# Editing a nanobody against a bacterial cyclophilin-like protein

The target is a bacterial cyclophilin-like domain-containing protein.

Target sequence: MAKSLKLIINDEHFTALLNDNRTVEDLLKMLPMELTLRRYAQHEYYSSLPKKPSIKSVPMTSDAYAGGLYYYDGWSAFTVLFDDAQIAPYEVVHLGDVNEEIISTLAASGDTVKVILEALDI

Starting nanobody, numbered sequentially along the chain: ELQLVESGGGLVQAGGSLTVSCAASGFTIGYRTMHWSRQAPGKERELVATIDKDGSITYADTVKGRFTISRDNAKNTLYLQMNSLKPEDTAMYYCARKGVGLNGKTYWGQGTQVTVSG

Computed backbone of the complex, before any changes:
């Protein structure tokens, strides 16, 4: 079974299906948390994490897709995409994917978005 | 990169059964609208079965009662179970992810051939 994450934005609830990798494992150990995400480059919202998760031996990609969750090690950044992006030569870890409805919510949002992240219990 | 790879096609006798699979990578299949479409030689591609982002399923009239779409989130794989196959089901079968967001692009696999001999 894939691991799951709840995201809460302005009383809207979203669920993500997470990949099975070390970066995801480390992220889940930081939860629950509240992040203030900043809008960047018309395709994403991001914030640094309170701790730096491991990326050792975790697959990386330069192709990011709308509705995806990513981690960029260069800024210790948790990232949510609301449009597709090609970010070569930079690389990110694909953490998982969120309910499609998050895309319109983020596209319609302003410079910052507050998000509450919670692990979904077994 | 986002990829959809179909497999499991082949030759089958009329009245037989076959399951085709679509392995997805680059995205998590469970919260996306996915579909199977097919294209017979000389014909336009037609929608066969859809499983919506909310899990709702629809079928083309020509396959209702015979075909079943499903997905396995643990394997990130979409399936089409085809029963009571007819020669007119002969086609290249394509897996697709419906586009999401404002600039939504549908992503297509390269297809798997199903041939029903009669």
């Amino acid at each position: 079974m894939a691991k799951s994450l709840k995201l809460i934005i302005n009383d809207e609830h979203f669920t993500a299906l997470l990949n099975d990798n070390r970066t995801v494992e480390d992220l889940l150990k930081m939860l629950p948390m509240e992040l203030t995400l900043r809008r960047y480059a018309q395709h994403e919202y991001y914030s640094s994490l309170p701790k730096k998760p491991s990326i050792k031996s975790v697959p990386m990609t330069s192709d990011a897709y709308a509705g995806g969750l990513y981690y960029y090690d260069g800024w210790s950044a948790f990232t949510v995409l609301f449009d597709d992006a090609q970010i070569a030569p930079y690389e990110v870890v694909h953490l998982g994917d969120v309910n499609e409805e998050i895309i319109s919510t983020l596209a319609a949002s302003g410079d910052t978005v507050k998000v509450i992240l919670e692990a979904l219990d077994i | 990169e986002l990829q959809l790879v179909e497999s499991g096609g082949g030759l089958v006798q009329a009245g037989g059964s076959l399951t085709v699979s679509c392995a997805a990578s680059g995205f998590t299949i469970g919260y996306r609208t996915m579909h199977w479409s097919r294209q017979a030689p000389g014909k336009e591609r037609e929608l066969v079965a859809t499983i919506d982002k909310d899990g709702s399923i629809t079928y083309a009239d020509t396959v209702k009662g015979r075909f079943t779409i499903s997905r396995d989130n643990a394997k990130n794989t979409l399936y089409l179970q085809m029963n009571s196959l007819k020669p007119e089901d002969t086609a290249m079968y394509y897996c697709a992810r419906k586009g999401v967001g404002l600039n939504g692009k549908t992503y297509w696999g390269q297809g798997t051939q199903v041939t029903v001999s009669g």

All structures and binding effects here come from computation, not measurement.

Candidate 1. The edit R32I replaces the binder's Arg32, in CDR1, which forms a salt bridge with target Asp97 and hydrogen bonds to the backbone of target Gly67 and Val98. This edit in the binding region is predicted to strongly disfavor binding, so the starting design remains the baseline. No reliable bound structure emerges, probably because isoleucine has neither the charge nor the hydrogen-bond donors those contacts need.

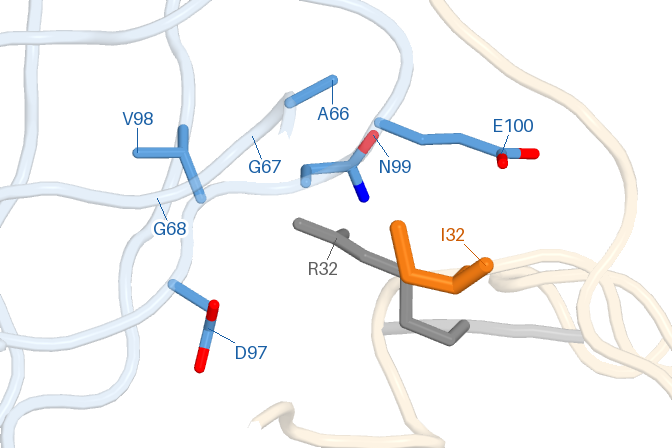
R32I near target Gly67, Asp97 and Val98, with the old side chain gray, the new one orange and target residues blue. The close-ups each come from a single predicted structure, whose polar contacts are dashed; some don't hold up in repeat predictions, and the text doesn't count them.

Candidate 2. K53R changes the binder's Lys53, in CDR2, which rests against target Glu100 and Glu101 and forms a salt bridge with the latter. The edit likely disfavors complex formation by a wide margin and is dropped. The binder's placement becomes uncertain. Arginine keeps the positive charge, so its broader tip may be a poor fit here.

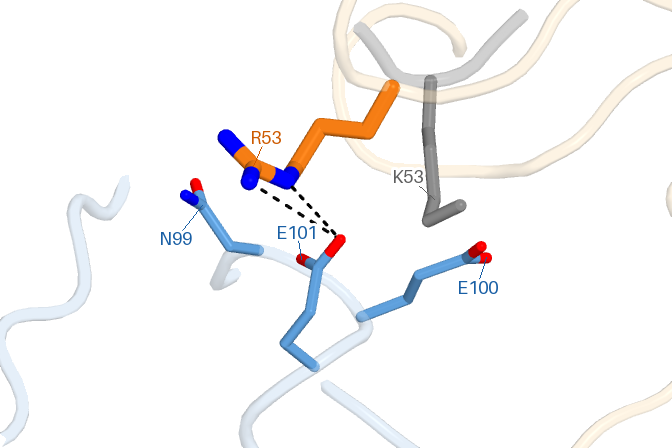
K53R beside target Asn99, Glu100 and Glu101.

Candidate 3. K98E reverses the charge of the binder's Lys98, a CDR3 residue with no lasting target contact. When binding is computed, the edit helps, and this candidate becomes the baseline. Glu98 has no steady partner on the target either, so contacts do not explain the gain. An indirect effect on the loop's shape is possible.

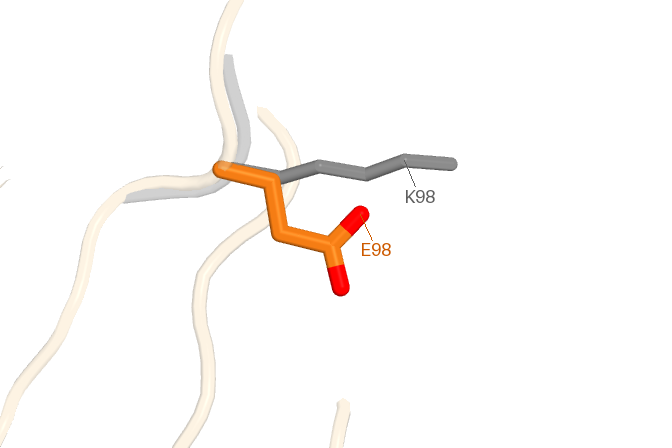
K98E, with no target residue close enough to draw.

Candidate 4. K53R is tried with Glu98 now in the binder, where Lys53 lies against target Glu100 and pairs with Glu101. Judged against the baseline, the variant's predicted hold is far looser, and lysine stays. Again there is no dependable model of the complex, suggesting that positive charge alone is not enough at this position.

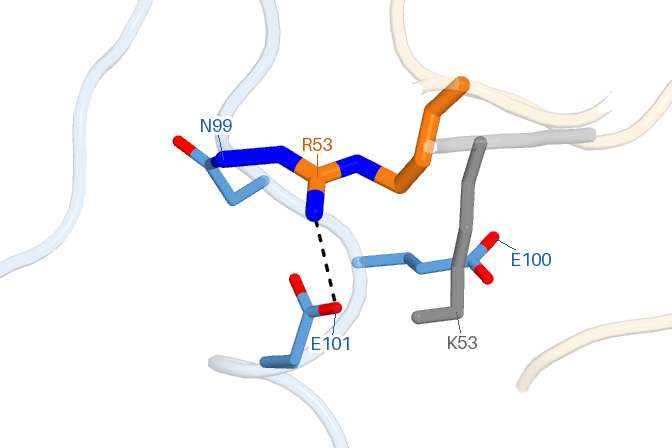
K53R in the Glu98 binder, near target Glu100 and Glu101.

Candidate 5. Y107F removes the hydroxyl from the binder's Tyr107, in CDR3, which leans on target Tyr65 and hydrogen bonds to target Asp84. Compared with the baseline, it is predicted to reduce affinity sharply and is set aside. The bound arrangement is unclear. Since phenylalanine keeps the ring, the missing hydrogen bond is a plausible cause.

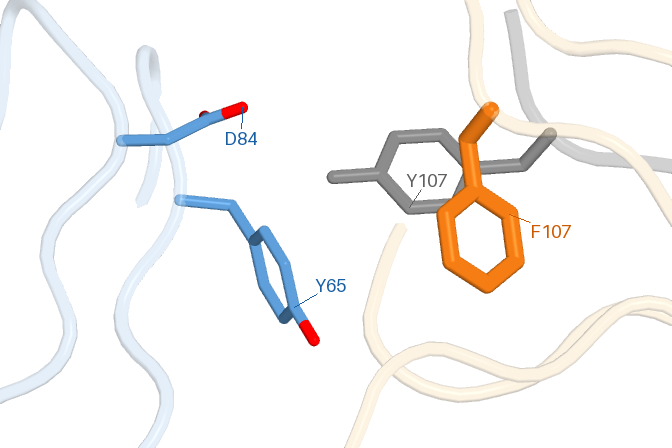
Y107F with target Tyr65 and Asp84.

Candidate 6. G101V adds a side chain at the binder's Gly101, in CDR3, which only grazes target Ala66, Phe82, Asp83 and Ile103. Computed affinity turns out much lower, and the baseline stands. The model cannot place this variant with confidence. A branched side chain may crowd the site or restrict a backbone shape that glycine allows.

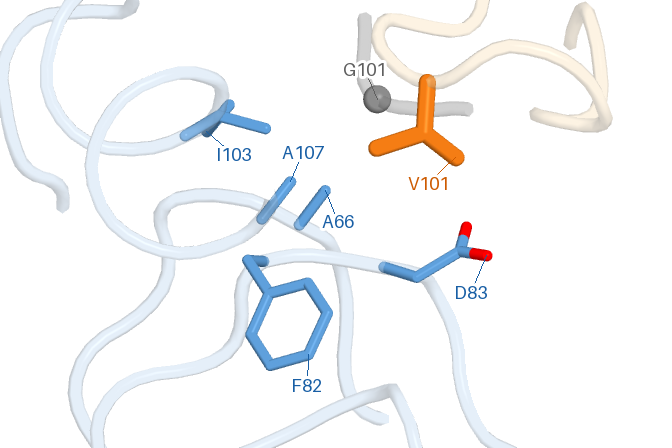
G101V among target Ala66, Phe82, Asp83 and Ile103.

Candidate 7. K53Y puts an aromatic ring in place of the binder lysine that contacts target Glu100 and pairs with Glu101. This interface edit is expected to disfavor binding and is not kept. Tyr53 lies against both glutamates, binder Arg32 gains a hydrogen bond to the backbone of target Ala66, and binder Asp54 no longer sits near the like charge of target Glu101. Apparently these changes do not repay the lost salt bridge.

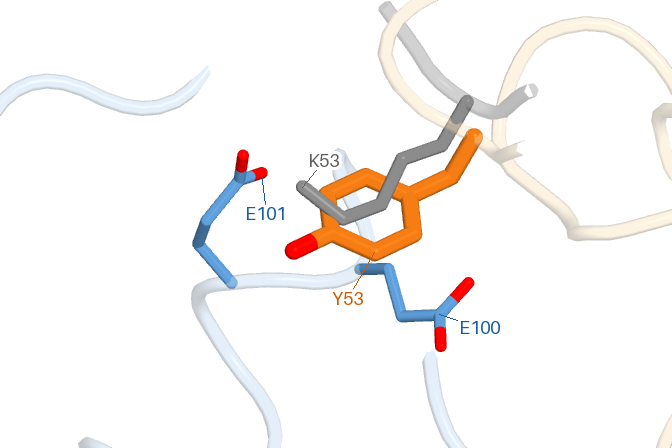
K53Y next to target Glu100 and Glu101.

Candidate 8. T33I alters the binder's Thr33, a CDR1 residue without a steady target contact. It likely disfavors complex formation, so threonine remains. Ile33 makes no lasting contact either, but binder Thr28 loses its contact with target Leu17, and the close approach of binder Asp54 to target Glu101 disappears. The larger side chain may be nudging the surrounding loops.

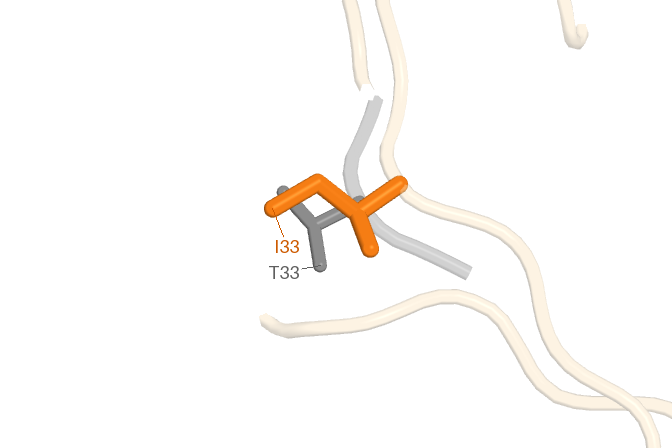
T33I, with no target residue within drawing range.

Candidate 9. R32M swaps in methionine for the binder arginine that pairs with target Asp97 and bonds to the backbone of Gly67 and Val98. In the binding prediction, the edit hurts badly, and it is discarded. No convincing complex results. Methionine is long and flexible like arginine, which suggests that reach cannot substitute for the charged, hydrogen-bonding tip.

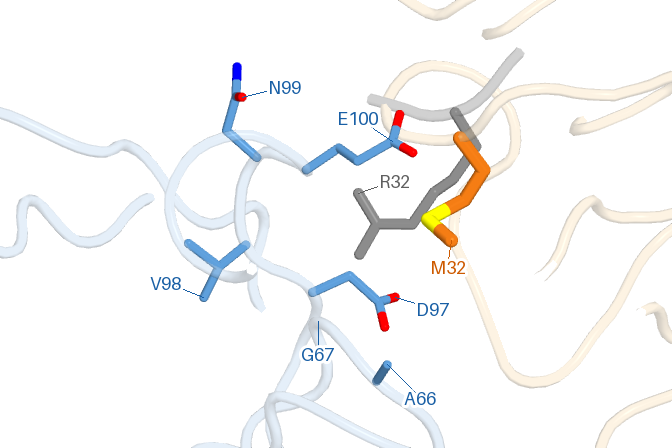
R32M near target Gly67, Asp97 and Val98.

Candidate 10. D54K reverses the charge of the binder's Asp54, in CDR2, which sits near the similarly negative target Glu101. Against the baseline, this variant's modelled grip is far looser, so aspartate stays. Relieving a repulsion looks attractive on paper, but there is no trustworthy structure, and the contacts leave the result unexplained. A second lysine beside binder Lys53 might unsettle the loop.

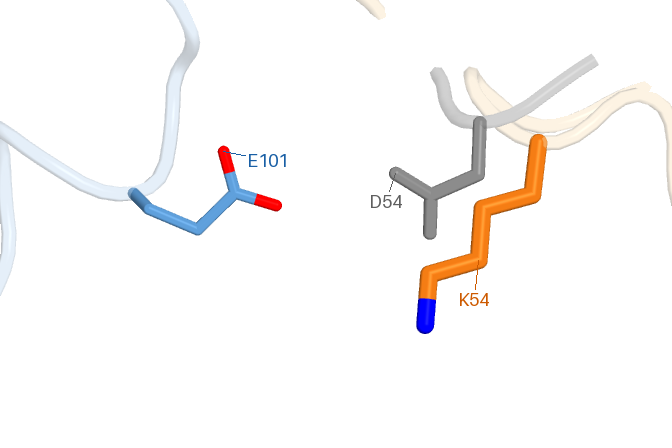
D54K beside target Glu101.

Candidate 11. G101D places an acid where the binder's glycine brushes target Ala66, Phe82, Asp83 and Ile103. Relative to the baseline, it is predicted to reduce affinity and is not carried forward. Asp101 ends up near target Asp83 and Asp84, where repulsion is likely. Neutral valine fares even worse, however, so losing glycine's small size or flexibility may also matter.

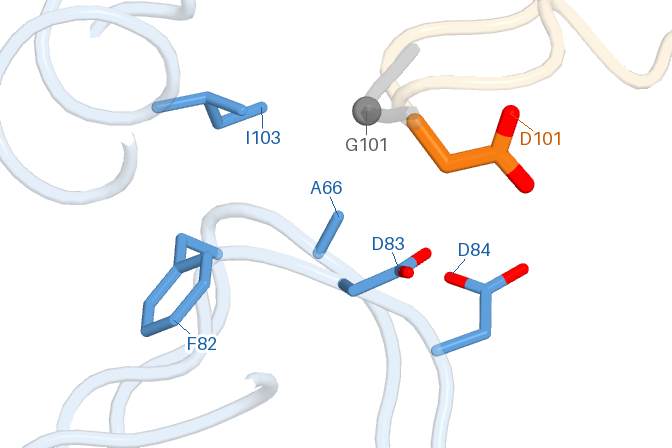
G101D near target Phe82, Asp83 and Asp84.

Candidate 12. N103R lengthens the binder's Asn103, in CDR3, which makes only glancing contact with target Asp83. Predicted affinity comes out much lower, and the baseline is unchanged. Arginine could in principle pair with that aspartate, but no reliable arrangement supports this. The cause is unclear, though the extra bulk may be hard to accommodate.

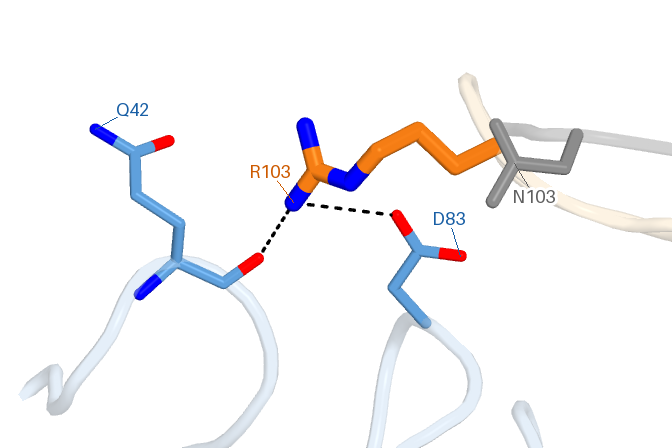
N103R with target Gln42 and Asp83.

Candidate 13. Y31L trims the binder's Tyr31, in CDR1, which spreads across target Thr15, Ala16, Leu17, Val98 and Asn99. This edit within the binding region is predicted to favor binding, and it joins K98E in the baseline. Leu31 settles against target Leu17, Asp97 and Val98. Its footprint is smaller, but a compact hydrophobic side chain may fit the leucine and valine on these strands more snugly.

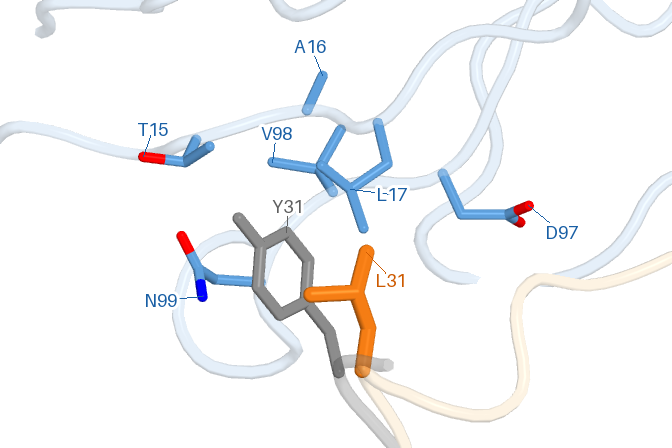
Y31L against target Thr15, Ala16, Leu17, Asp97, Val98 and Asn99.

Candidate 14. F27Y adds a hydroxyl to the binder's Phe27, a CDR1 residue in light contact with target His94 and Asp97. The edit likely disfavors complex formation strongly, and phenylalanine is retained. Tyr27 skims the same residues, so the contacts offer no explanation. Perhaps the hydroxyl disturbs how CDR1 folds against the rest of the nanobody.

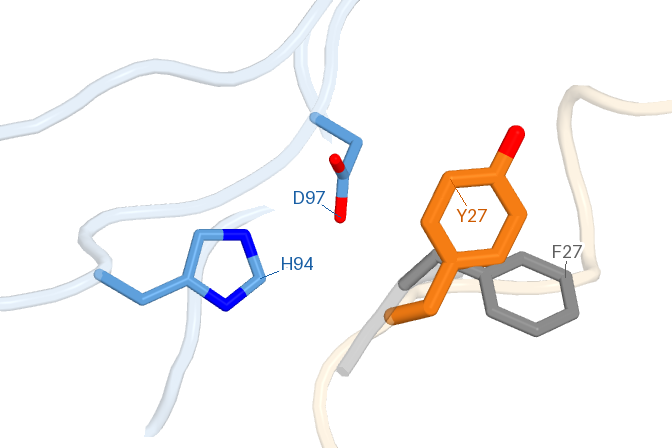
F27Y near target His94 and Asp97.

Candidate 15. K53I puts a branched hydrocarbon where the binder's Lys53 meets target Glu100 and forms its salt bridge to Glu101. When binding is modelled, the edit hurts greatly, so it is left behind. The complex has no well-defined geometry. Isoleucine cannot pair with a glutamate, and together with the arginine and tyrosine results, this suggests that both lysine's charge and its slender shape count.

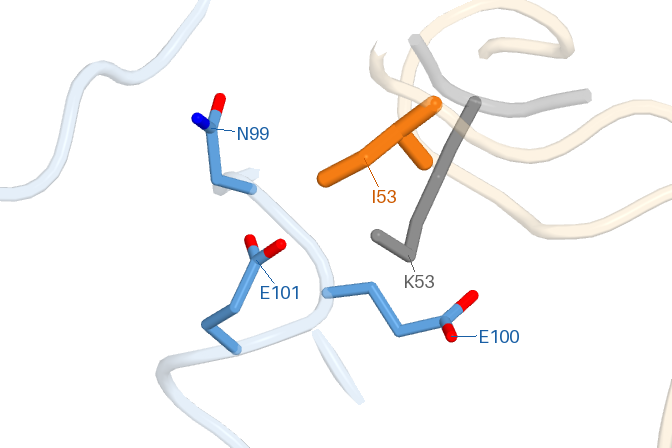
K53I beside target Asn99, Glu100 and Glu101.

Candidate 16. V100R replaces the binder's Val100, in CDR3, which nestles against Glu100 and Ile103 in a helical part of the target. Measured by prediction against the baseline, the variant's hold is much looser, and valine stays. Its new contacts cannot be assigned reliably. Despite the nearby glutamate, this spot seems better suited to a small nonpolar group than a long charged one.

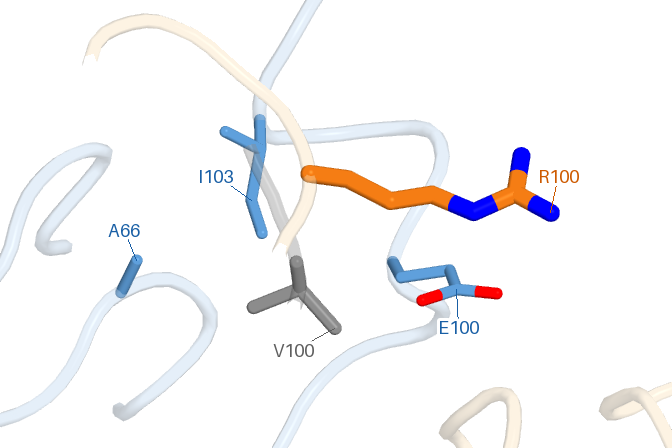
V100R with target Ala66, Glu100 and Ile103.

Candidate 17. R32Y substitutes tyrosine for the binder's Arg32, which in the current baseline hydrogen bonds to the backbone of target Gly67 and Val98. Compared with that baseline, it is predicted to cut affinity steeply and is not adopted. No clear binding mode appears. A lone hydroxyl on a rigid ring probably cannot reproduce arginine's spread of hydrogen bonds.

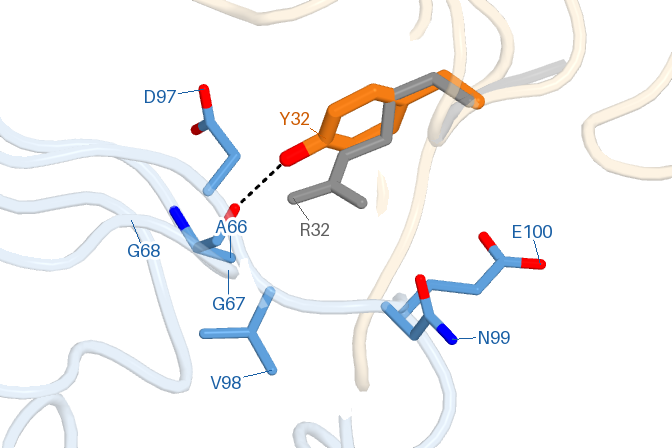
R32Y near target Gly67, Asp97 and Val98.

Candidate 18. T28R extends the binder's Thr28, in CDR1, which touches target Leu17 and Asp97 and hydrogen bonds to Asp97 through both backbone and side chain. Computed affinity turns out higher, making this the new baseline. Arg28 keeps the backbone bond, lies along target Leu17, Gly96 and Asp97, and adds a hydrogen bond to target Asn19. That reach apparently outweighs the losses: threonine's side-chain bond, binder Leu31's contact with target Asp97, and binder Tyr107's contacts with target Tyr65 and Asp84.

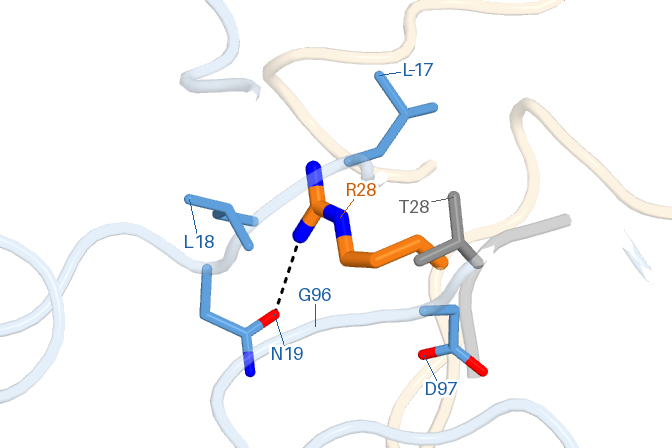
T28R alongside target Leu17, Asn19, Gly96 and Asp97.

The best design overall is candidate 18, which combines T28R, Y31L and K98E. It is predicted to bind far better than the start, with a confidently modelled interface.

Final sequence: ELQLVESGGGLVQAGGSLTVSCAASGFRIGLRTMHWSRQAPGKERELVATIDKDGSITYADTVKGRFTISRDNAKNTLYLQMNSLKPEDTAMYYCAREGVGLNGKTYWGQGTQVTVSG

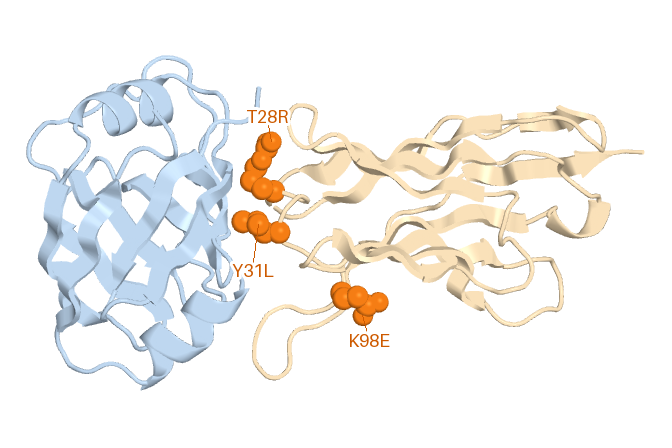
The whole final complex, with the target pale blue, the binder pale orange and side chains that differ from the start as orange spheres.

So what does this target want from a binder? The predictions favor an interface built around CDR1. Arginine at binder position 32 pairs with target Asp97 and bonds to the backbone of Gly67 and Val98. Another arginine at 28 reaches target Asn19, while a compact leucine at 31 covers target Ala16, Leu17 and Val98.

Beyond CDR1, they favor lysine at binder position 53 for its salt bridge to target Glu101, a small hydrophobic valine at 100 and glycine at 101. Glutamate is preferred to lysine at 98, for reasons the contacts do not reveal. The binder's framework Leu2, never varied, holds target Tyr65 in both the starting and final models.

The predictions argue against replacing binder Arg32 or Lys53, adding bulk at 100, 101 or 103, or placing an acid beside target Asp83 and Asp84. They also disfavor T33I and the seemingly mild F27Y and Y107F, although Y107F is tested only while that tyrosine contacts the target. Finally, a nearby acid on the target is not reason enough to add a positive charge: D54K, V100R and N103R all sharply lower predicted binding.